# A nanobody against an agglutinin C-terminal domain-containing protein

Target, a metagenomic agglutinin C-terminal domain-containing protein: MGLIELSAMLQPLGLERAYLWDYNYWFISLIDWGKVLKDVCFGMPKYTVDKFDCENFAMLVSARVSERYHINTCGIAIGQSPMGEHGYNLLVTETNLIYFEPQTGEFISVDDGSYKAHTVLFG

Starting nanobody: QVQLVESGGGLVQAGGSLRLSCAVSGRTASNYNIGWFRQAPGKEREFVAGISSNGGSTYVADSAKGRFTISRDNAKNSVYLQMDSLKPEDTALYYCAAARLISNPPELWSVLPDYWGQGTQVTVSS

Backbone model:
Amino acid sequence: MGLIELSAMLQPLGLERAYLWDYNYWFISLIDWGKVLKDVCFGMPKYTVDKFDCENFAMLVSARVSERYHINTCGIAIGQSPMGEHGYNLLVTETNLIYFEPQTGEFISVDDGSYKAHTVLFG
Amino acid sequence: QVQLVESGGGLVQAGGSLRLSCAVSGRTASNYNIGWFRQAPGKEREFVAGISSNGGSTYVADSAKGRFTISRDNAKNSVYLQMDSLKPEDTALYYCAAARLISNPPELWSVLPDYWGQGTQVTVSS
């Protein structure tokens, strides 16, 4: 999908900021996101302390997806979570968005209410 | 490596109850989210219920809501599926599975498990 289509899909989130660095965005199905992130997160330790924080997890997941699969729709998100202000991922499918919490390995519906991004970055 | 052993299956009358157990072993057993799945003859394996590694989140498929309850005892490294108000359509081979990733959307559970048990048979007679 193009930049304009992604921007329209993001609008219901009520973001304060969106950084869309590309003009073409390659998305996959929800099931394929499950397979991709199962691979990308393999061997990653659970967050233990201090030296590898939530932003680092989100950045590493996004980079591994881009490196291994050439997919630019595993975005970085910053906003509200059950742990307070937090960095996580935002995934794009053909029809919807889904949050991914890389610290716990959890896929979360954007409608759940427990996560709410104010800033996203793709590309 | 994680190993999973199911128990508690058997033959039960419609309207009855069973409690399935999943014993989880291995050094990292407490770090895994656990899901229950079932497969009836000639059908695809389907998600039944799931529980997070710390027990804080539970998920139950629509077909089992209000009838099945999942719980976890990390001191015993065990996960339980309490099945009440059983119906003949609940007849299946029941598996537990361990996964590092967990999802609210139940369709993702078809691809998330890392380890599977061998299954325990549940048969519900009318």

The site combines a helical face of the target, from Leu30 to Cys41, with a strand running from Gly105 to Ile108. The nanobody's CDR3 lies across both, pairing its backbone with the strand, while CDR2 reaches target Glu106. Numbering is sequential along each chain, not by an antibody scheme. All structures and outcomes here are computed, and experiments could show something different.

## CDR3 along the helical face

In trial 1, T28G with P113A lowers predicted affinity relative to the starting design. Binder Thr28, in CDR1, has no stable target contact, while Pro113 in CDR3 hydrogen-bonds through its backbone to target Lys38. Both replacements could loosen their loops, but the variant cannot be docked with confidence, so the cause stays open.

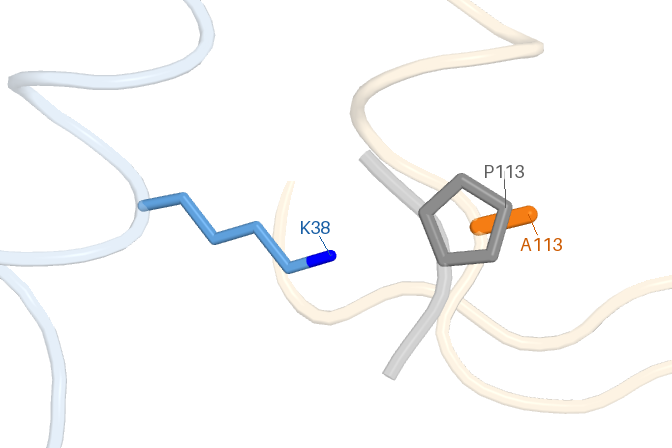
P113A near target Lys38, with the old side chain gray, the new one orange and target residues blue. These views use one predicted model apiece and draw its polar contacts as dashes; only those that persist from model to model count as bonds in the text.

In trial 2, the effect of L101D and L112R on predicted binding is strongly detrimental. Binder Leu101 nestles among target Leu37, Lys38, Cys41, Phe100, Gly105 and Phe107, whereas Leu112 only grazes the surface. No reliable pose emerges. Putting a carboxylate into that largely nonpolar pocket is probably costly, though the arginine may contribute.

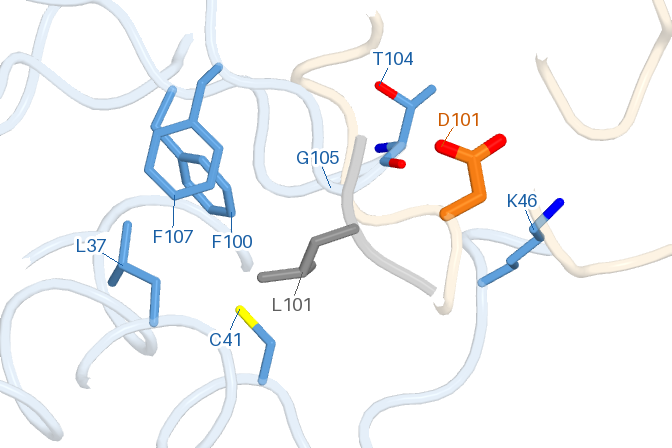
L101D laid onto the earlier pose, among target Leu37, Cys41, Phe100, Gly105 and Phe107.

For trial 3, S53A with L101E, the computed change in binding is a large decrease. Again the pose is uncertain. Binder Ser53 in CDR2 has no lasting contact to lose, so suspicion falls on position 101, where a longer acid seems no better at replacing leucine.

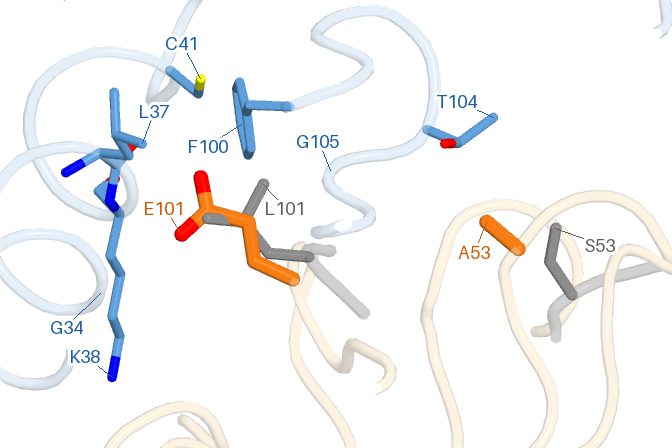
L101E and S53A, with target Leu37, Lys38, Cys41, Phe100 and Gly105.

## The strand and its flanks

With N104D and P105F in trial 4, predicted affinity rises, and this becomes the running best. Binder Pro105 only brushes target Leu30, Ile98 and Phe107; phenylalanine packs against all three, plus Ile108 and Ser109. Binder Asp104 loses the backbone bond that asparagine made to target Phe107, while binder Ser57 gains a hydrogen bond to target Glu106. The ring covering a hydrophobic patch is the likeliest benefit.

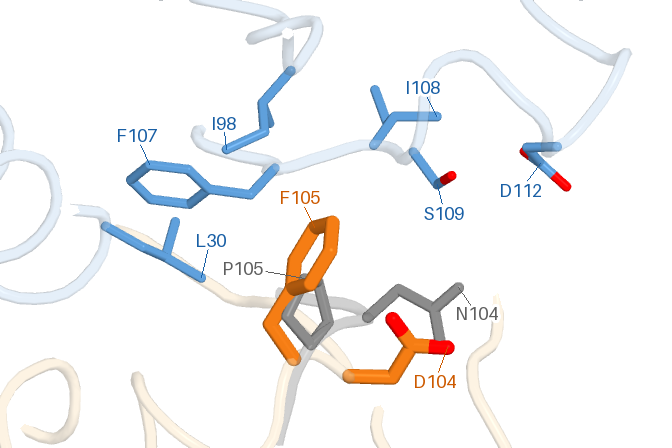
P105F and N104D beside target Leu30, Ile98, Phe107, Ile108, Ser109 and Asp112.

The modelled effect of A99L and F105P in trial 5 is unfavorable. Binder position 99 has no consistent target contact either way, and the restored proline reaches only target Phe107. Binder Leu108 picks up target Ile31, but binder Glu107 loses it and Val111 leaves target Gly34. This supports a role for the ring, although A99L could act indirectly.

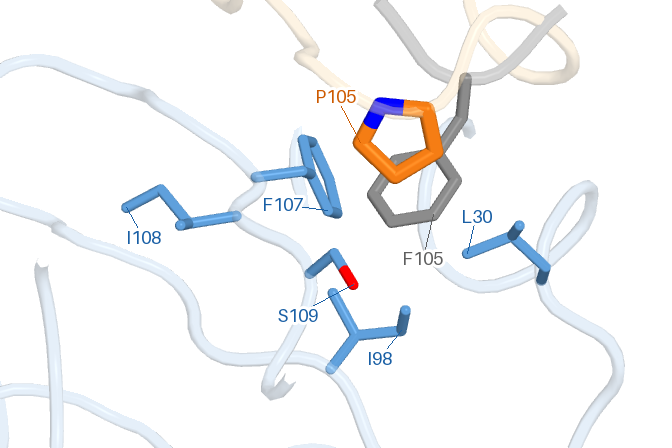
F105P against target Leu30, Ile98, Phe107, Ile108 and Ser109.

For S57R and P113A in trial 6, the prediction is an increase in binding, and both are carried into the running best. Where binder Ser57 offered one hydrogen bond, arginine forms salt bridges with target Glu106 and Asp112, a natural match for this acidic pair. Binder Ala113 keeps the backbone bond to target Lys38, so that bond does not require proline. Binder Asp104 also settles in, pairing its backbone with target Phe107, packing on Ile108 and hydrogen-bonding to the Ser109 backbone.

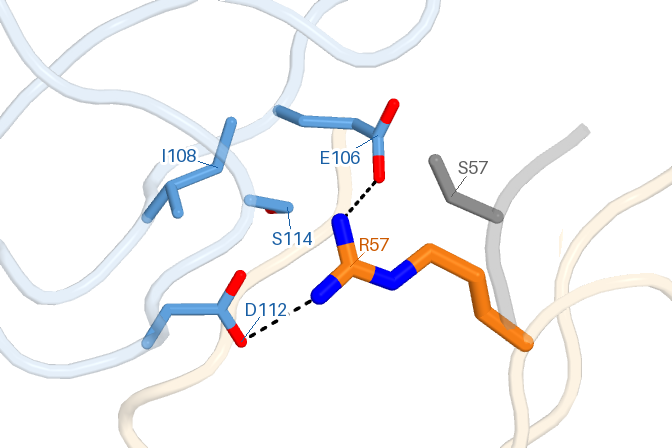
S57R with target Glu106, Ile108, Asp112 and Ser114.

Trial 7, R57K with L101N, costs a great deal of predicted affinity. Binder Lys57 preserves both salt bridges. Binder Asn101 touches target Gly105 and hydrogen-bonds to its backbone, but gives up leucine's packing on target Leu37, Lys38 and Phe107. Even a neutral polar group with a bonding partner appears to be a poor trade here.

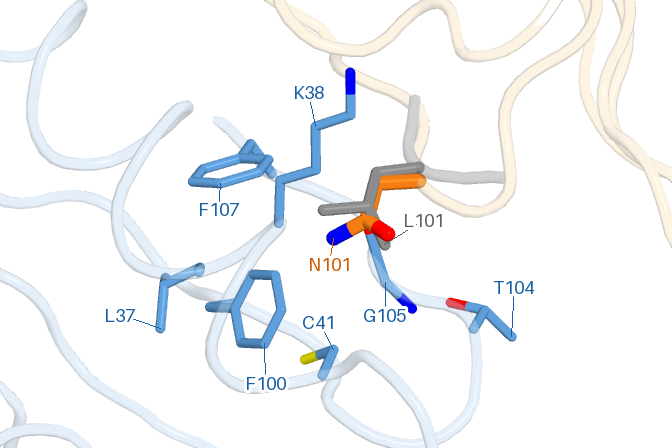
L101N among target Leu37, Lys38, Cys41, Phe100, Gly105 and Phe107.

In trial 8, S103I and F105L have a severely detrimental effect on modelled binding. Binder Ser103 rests on target Phe107, and binder Phe105 spans the adjoining patch. Isoleucine may crowd the first site, and leucine may underfill the second, but without a trustworthy pose these remain guesses.

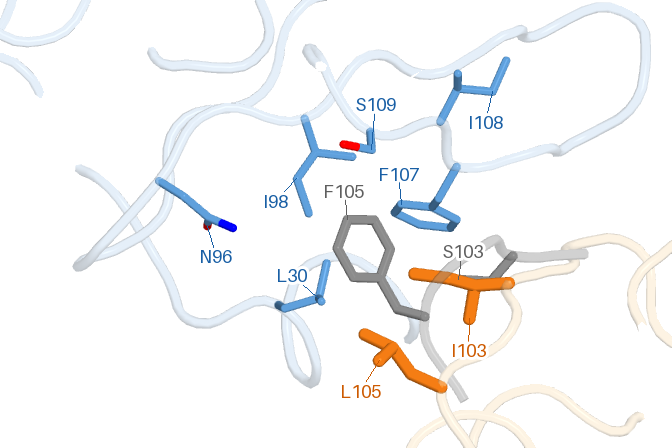
F105L and S103I near target Leu30, Ile98, Phe107, Ile108 and Ser109.

The computed change for trial 9, S103Y with L112Q, is a steep drop in binding. Binder Ser103 and Leu112 both lean on target Phe107, with the leucine also against target Gly34. The variant has no convincing placement. Extra bulk at 103 or polarity at 112 could each disturb this packing.

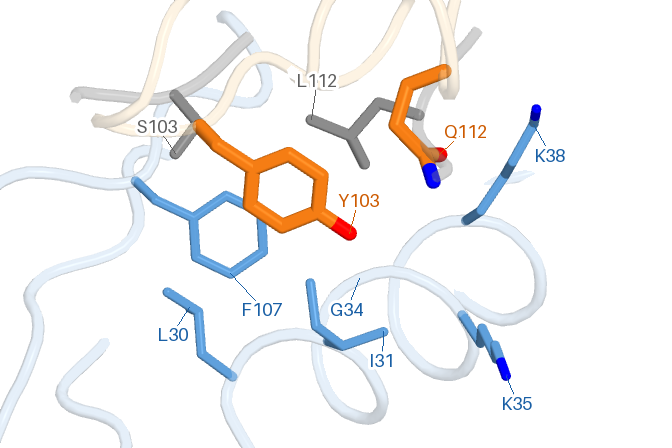
S103Y and L112Q around target Ile31, Gly34, Lys38 and Phe107.

As a result of R57S and I102L in trial 10, much predicted affinity is lost. Binder Leu102 retains isoleucine's backbone bonds to target Gly105 and Phe107 and its packing on Glu106. Binder Ser57 trades two salt bridges for a hydrogen bond to target Glu106, and the contacts of binder Asp104 vanish. This mirrors trial 6, suggesting that a positive charge at 57 helps seat Asp104 near the acidic pair.

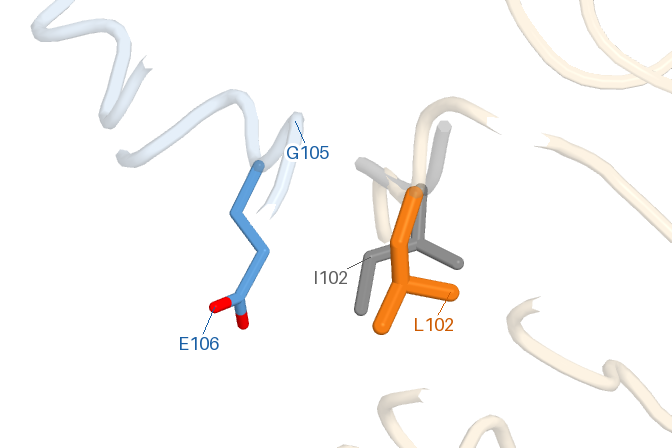
I102L beside target Gly105 and Glu106.

## Where CDR3 spans helix and strand

The predicted effect of F105M and E107L in trial 11 is detrimental. Binder Met105 keeps target Leu30 and Phe107 but misses Ile98, Ile108 and Ser109. Binder Leu107 touches only target Ile31, where glutamate also reached Leu30, and binder Asp104 disengages again. A flexible thioether seems to cover the patch less well than a flat ring.

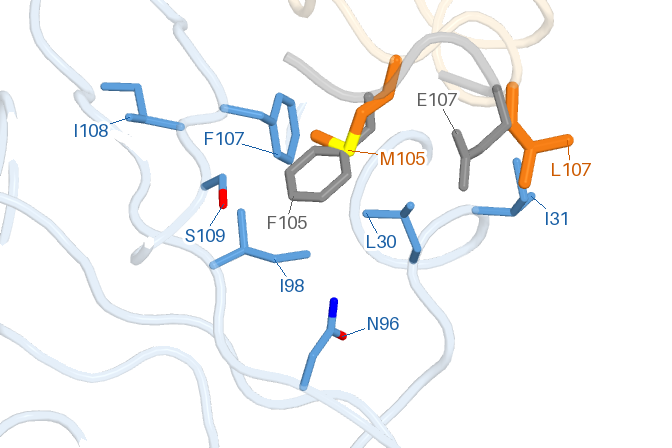
F105M and E107L with target Leu30, Ile31, Ile98, Phe107, Ile108 and Ser109.

For V111Y and L112Y in trial 12, modelled binding falls sharply. Binder Tyr111 keeps target Lys35 and the backbone bond to Lys38 but loses Ile31 and Gly34. Binder Tyr112 leaves target Gly34 and Phe107, merely skimming Lys38. Binder Asn33, Ser52 and Arg57 find new contacts while Asp104 loses its own, as though two bulky rings shift the nanobody on the site.

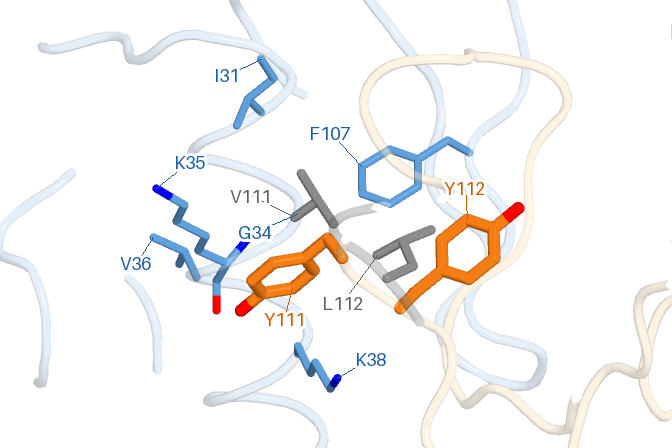
V111Y and L112Y along target Ile31, Gly34, Lys35, Lys38 and Phe107.

With I102V and A113S in trial 13, predicted affinity is gained, and the pair joins the running best. Binder Val102 makes the same backbone bonds and packing as isoleucine, and Ser113 keeps the backbone bond to target Lys38. Valine suits strand geometry, but these unchanged contacts do not explain the gain or say which mutation supplies it.

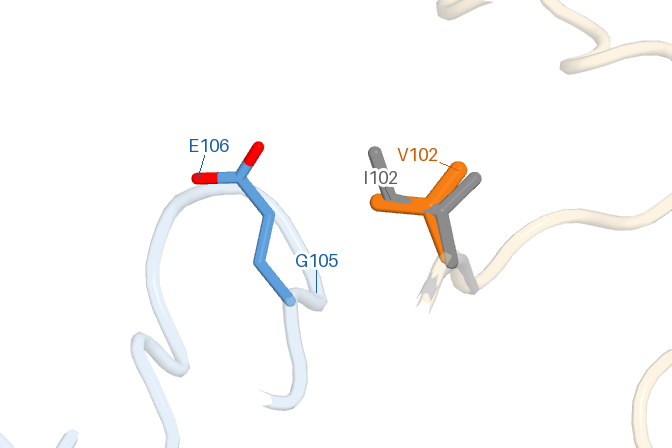
I102V beside target Gly105 and Glu106.

The effect of D104I and L112F in trial 14 on computed binding is roughly neutral, and neither is kept. Binder Ile104 preserves the backbone pairing and removes a negative charge near target Asp112, but packs on target Ser109 instead of hydrogen-bonding to it. Binder Phe112 touches target Gly34 and Phe107, as leucine does. Elsewhere, binder Arg57 loses its bridge to target Asp112 and Phe105 loses target Ile108, while binder Tyr59 bonds to target Glu106 and Arg100 meets target Lys38. The gains and losses plausibly cancel.

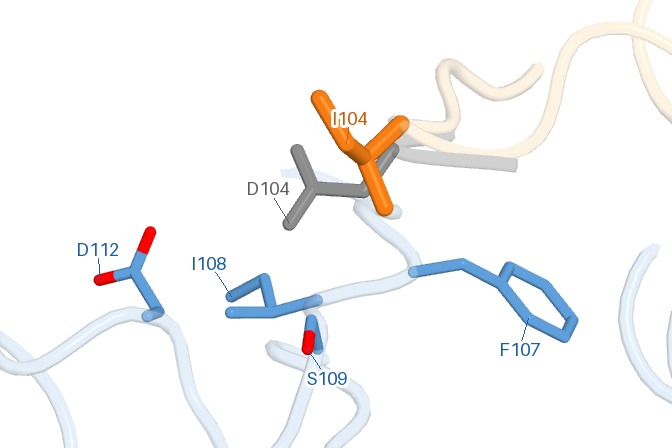
D104I with target Phe107, Ile108, Ser109 and Asp112.

In trial 15, the predicted change for S103M and V111F is a large decrease in binding. No dependable pose is found. Binder Ser103 sits against target Phe107 and binder Val111 against target Gly34 and Lys35. Both positions have fared badly with larger residues before, so crowding is plausible, though neither is tested alone.

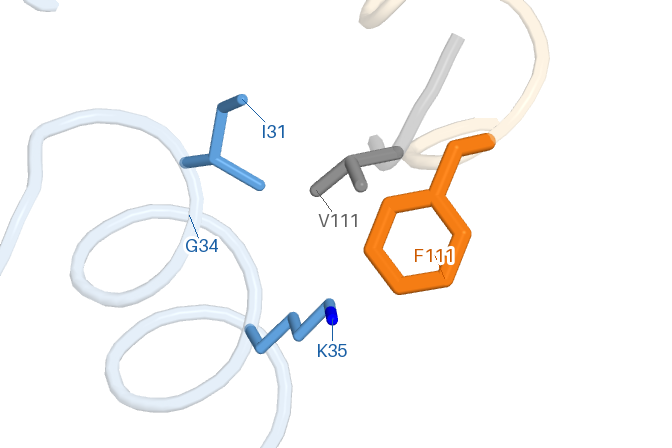
V111F facing target Ile31, Gly34 and Lys35.

As a result of R57K and L101R in trial 16, predicted affinity drops heavily. Binder Lys57 now bridges only to target Glu106. Binder Arg101 keeps target Gly105 but loses Lys38, whose charge may repel it. Binder Val111 gains target Ile31, but Val102 loses its backbone bond to target Gly105 and Leu112 slips off target Gly34. Like the other polar replacements at 101, arginine appears ill suited to the pocket.

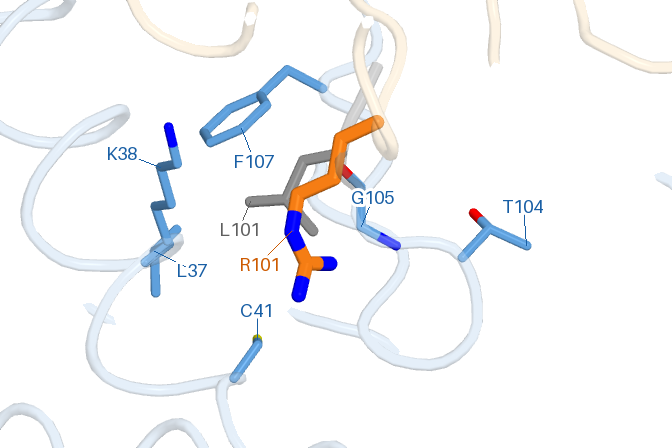
L101R among target Leu37, Lys38, Cys41, Gly105 and Phe107.

## The whole interface

The best design is that of trial 13, carrying S57R, I102V, N104D, P105F and P113S. Its interface is modelled with confidence, and its predicted binding is far better than the starting design's.

Final nanobody: QVQLVESGGGLVQAGGSLRLSCAVSGRTASNYNIGWFRQAPGKEREFVAGISSNGGRTYVADSAKGRFTISRDNAKNSVYLQMDSLKPEDTALYYCAAARLVSDFPELWSVLSDYWGQGTQVTVSS

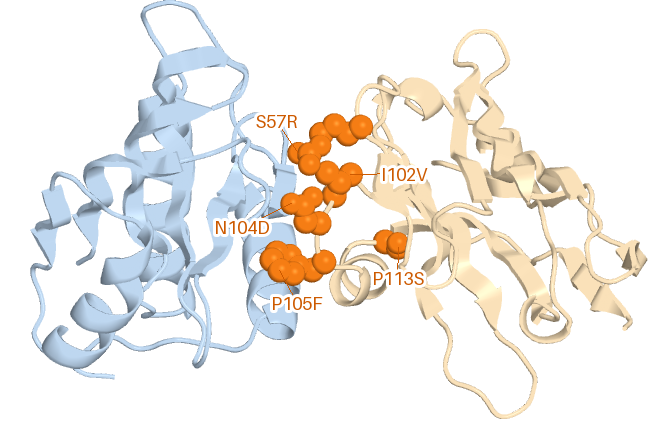
The final complex, with the target pale blue, the binder pale orange and side chains that differ from the start as orange spheres.

The predictions favor a CDR3 that pairs its backbone with target Gly105 and Phe107 through binder positions 102 and 104, with nonpolar packing on either side. At binder 101 they favor leucine over every charged or polar replacement tried, and at 105 a phenylalanine covering target Leu30, Ile98, Phe107 and Ile108. Arginine at binder 57 suits target Glu106 and Asp112; lysine appears only alongside changes at 101, so its merit is unresolved.

Along the helical face, the favored design sets binder Glu107 and Leu108 against target Leu30 and Ile31, and Val111 and a hydrophobic residue at 112 against target Gly34. Target Lys38 takes backbone bonds from binder 111 and 113 and a salt bridge from binder Asp114. Since mutations always come in pairs, these preferences are inferences, but the predictions argue against polarity at binder 101, bulk at 103 or 111, and giving up either the ring at 105 or the positive charge at 57.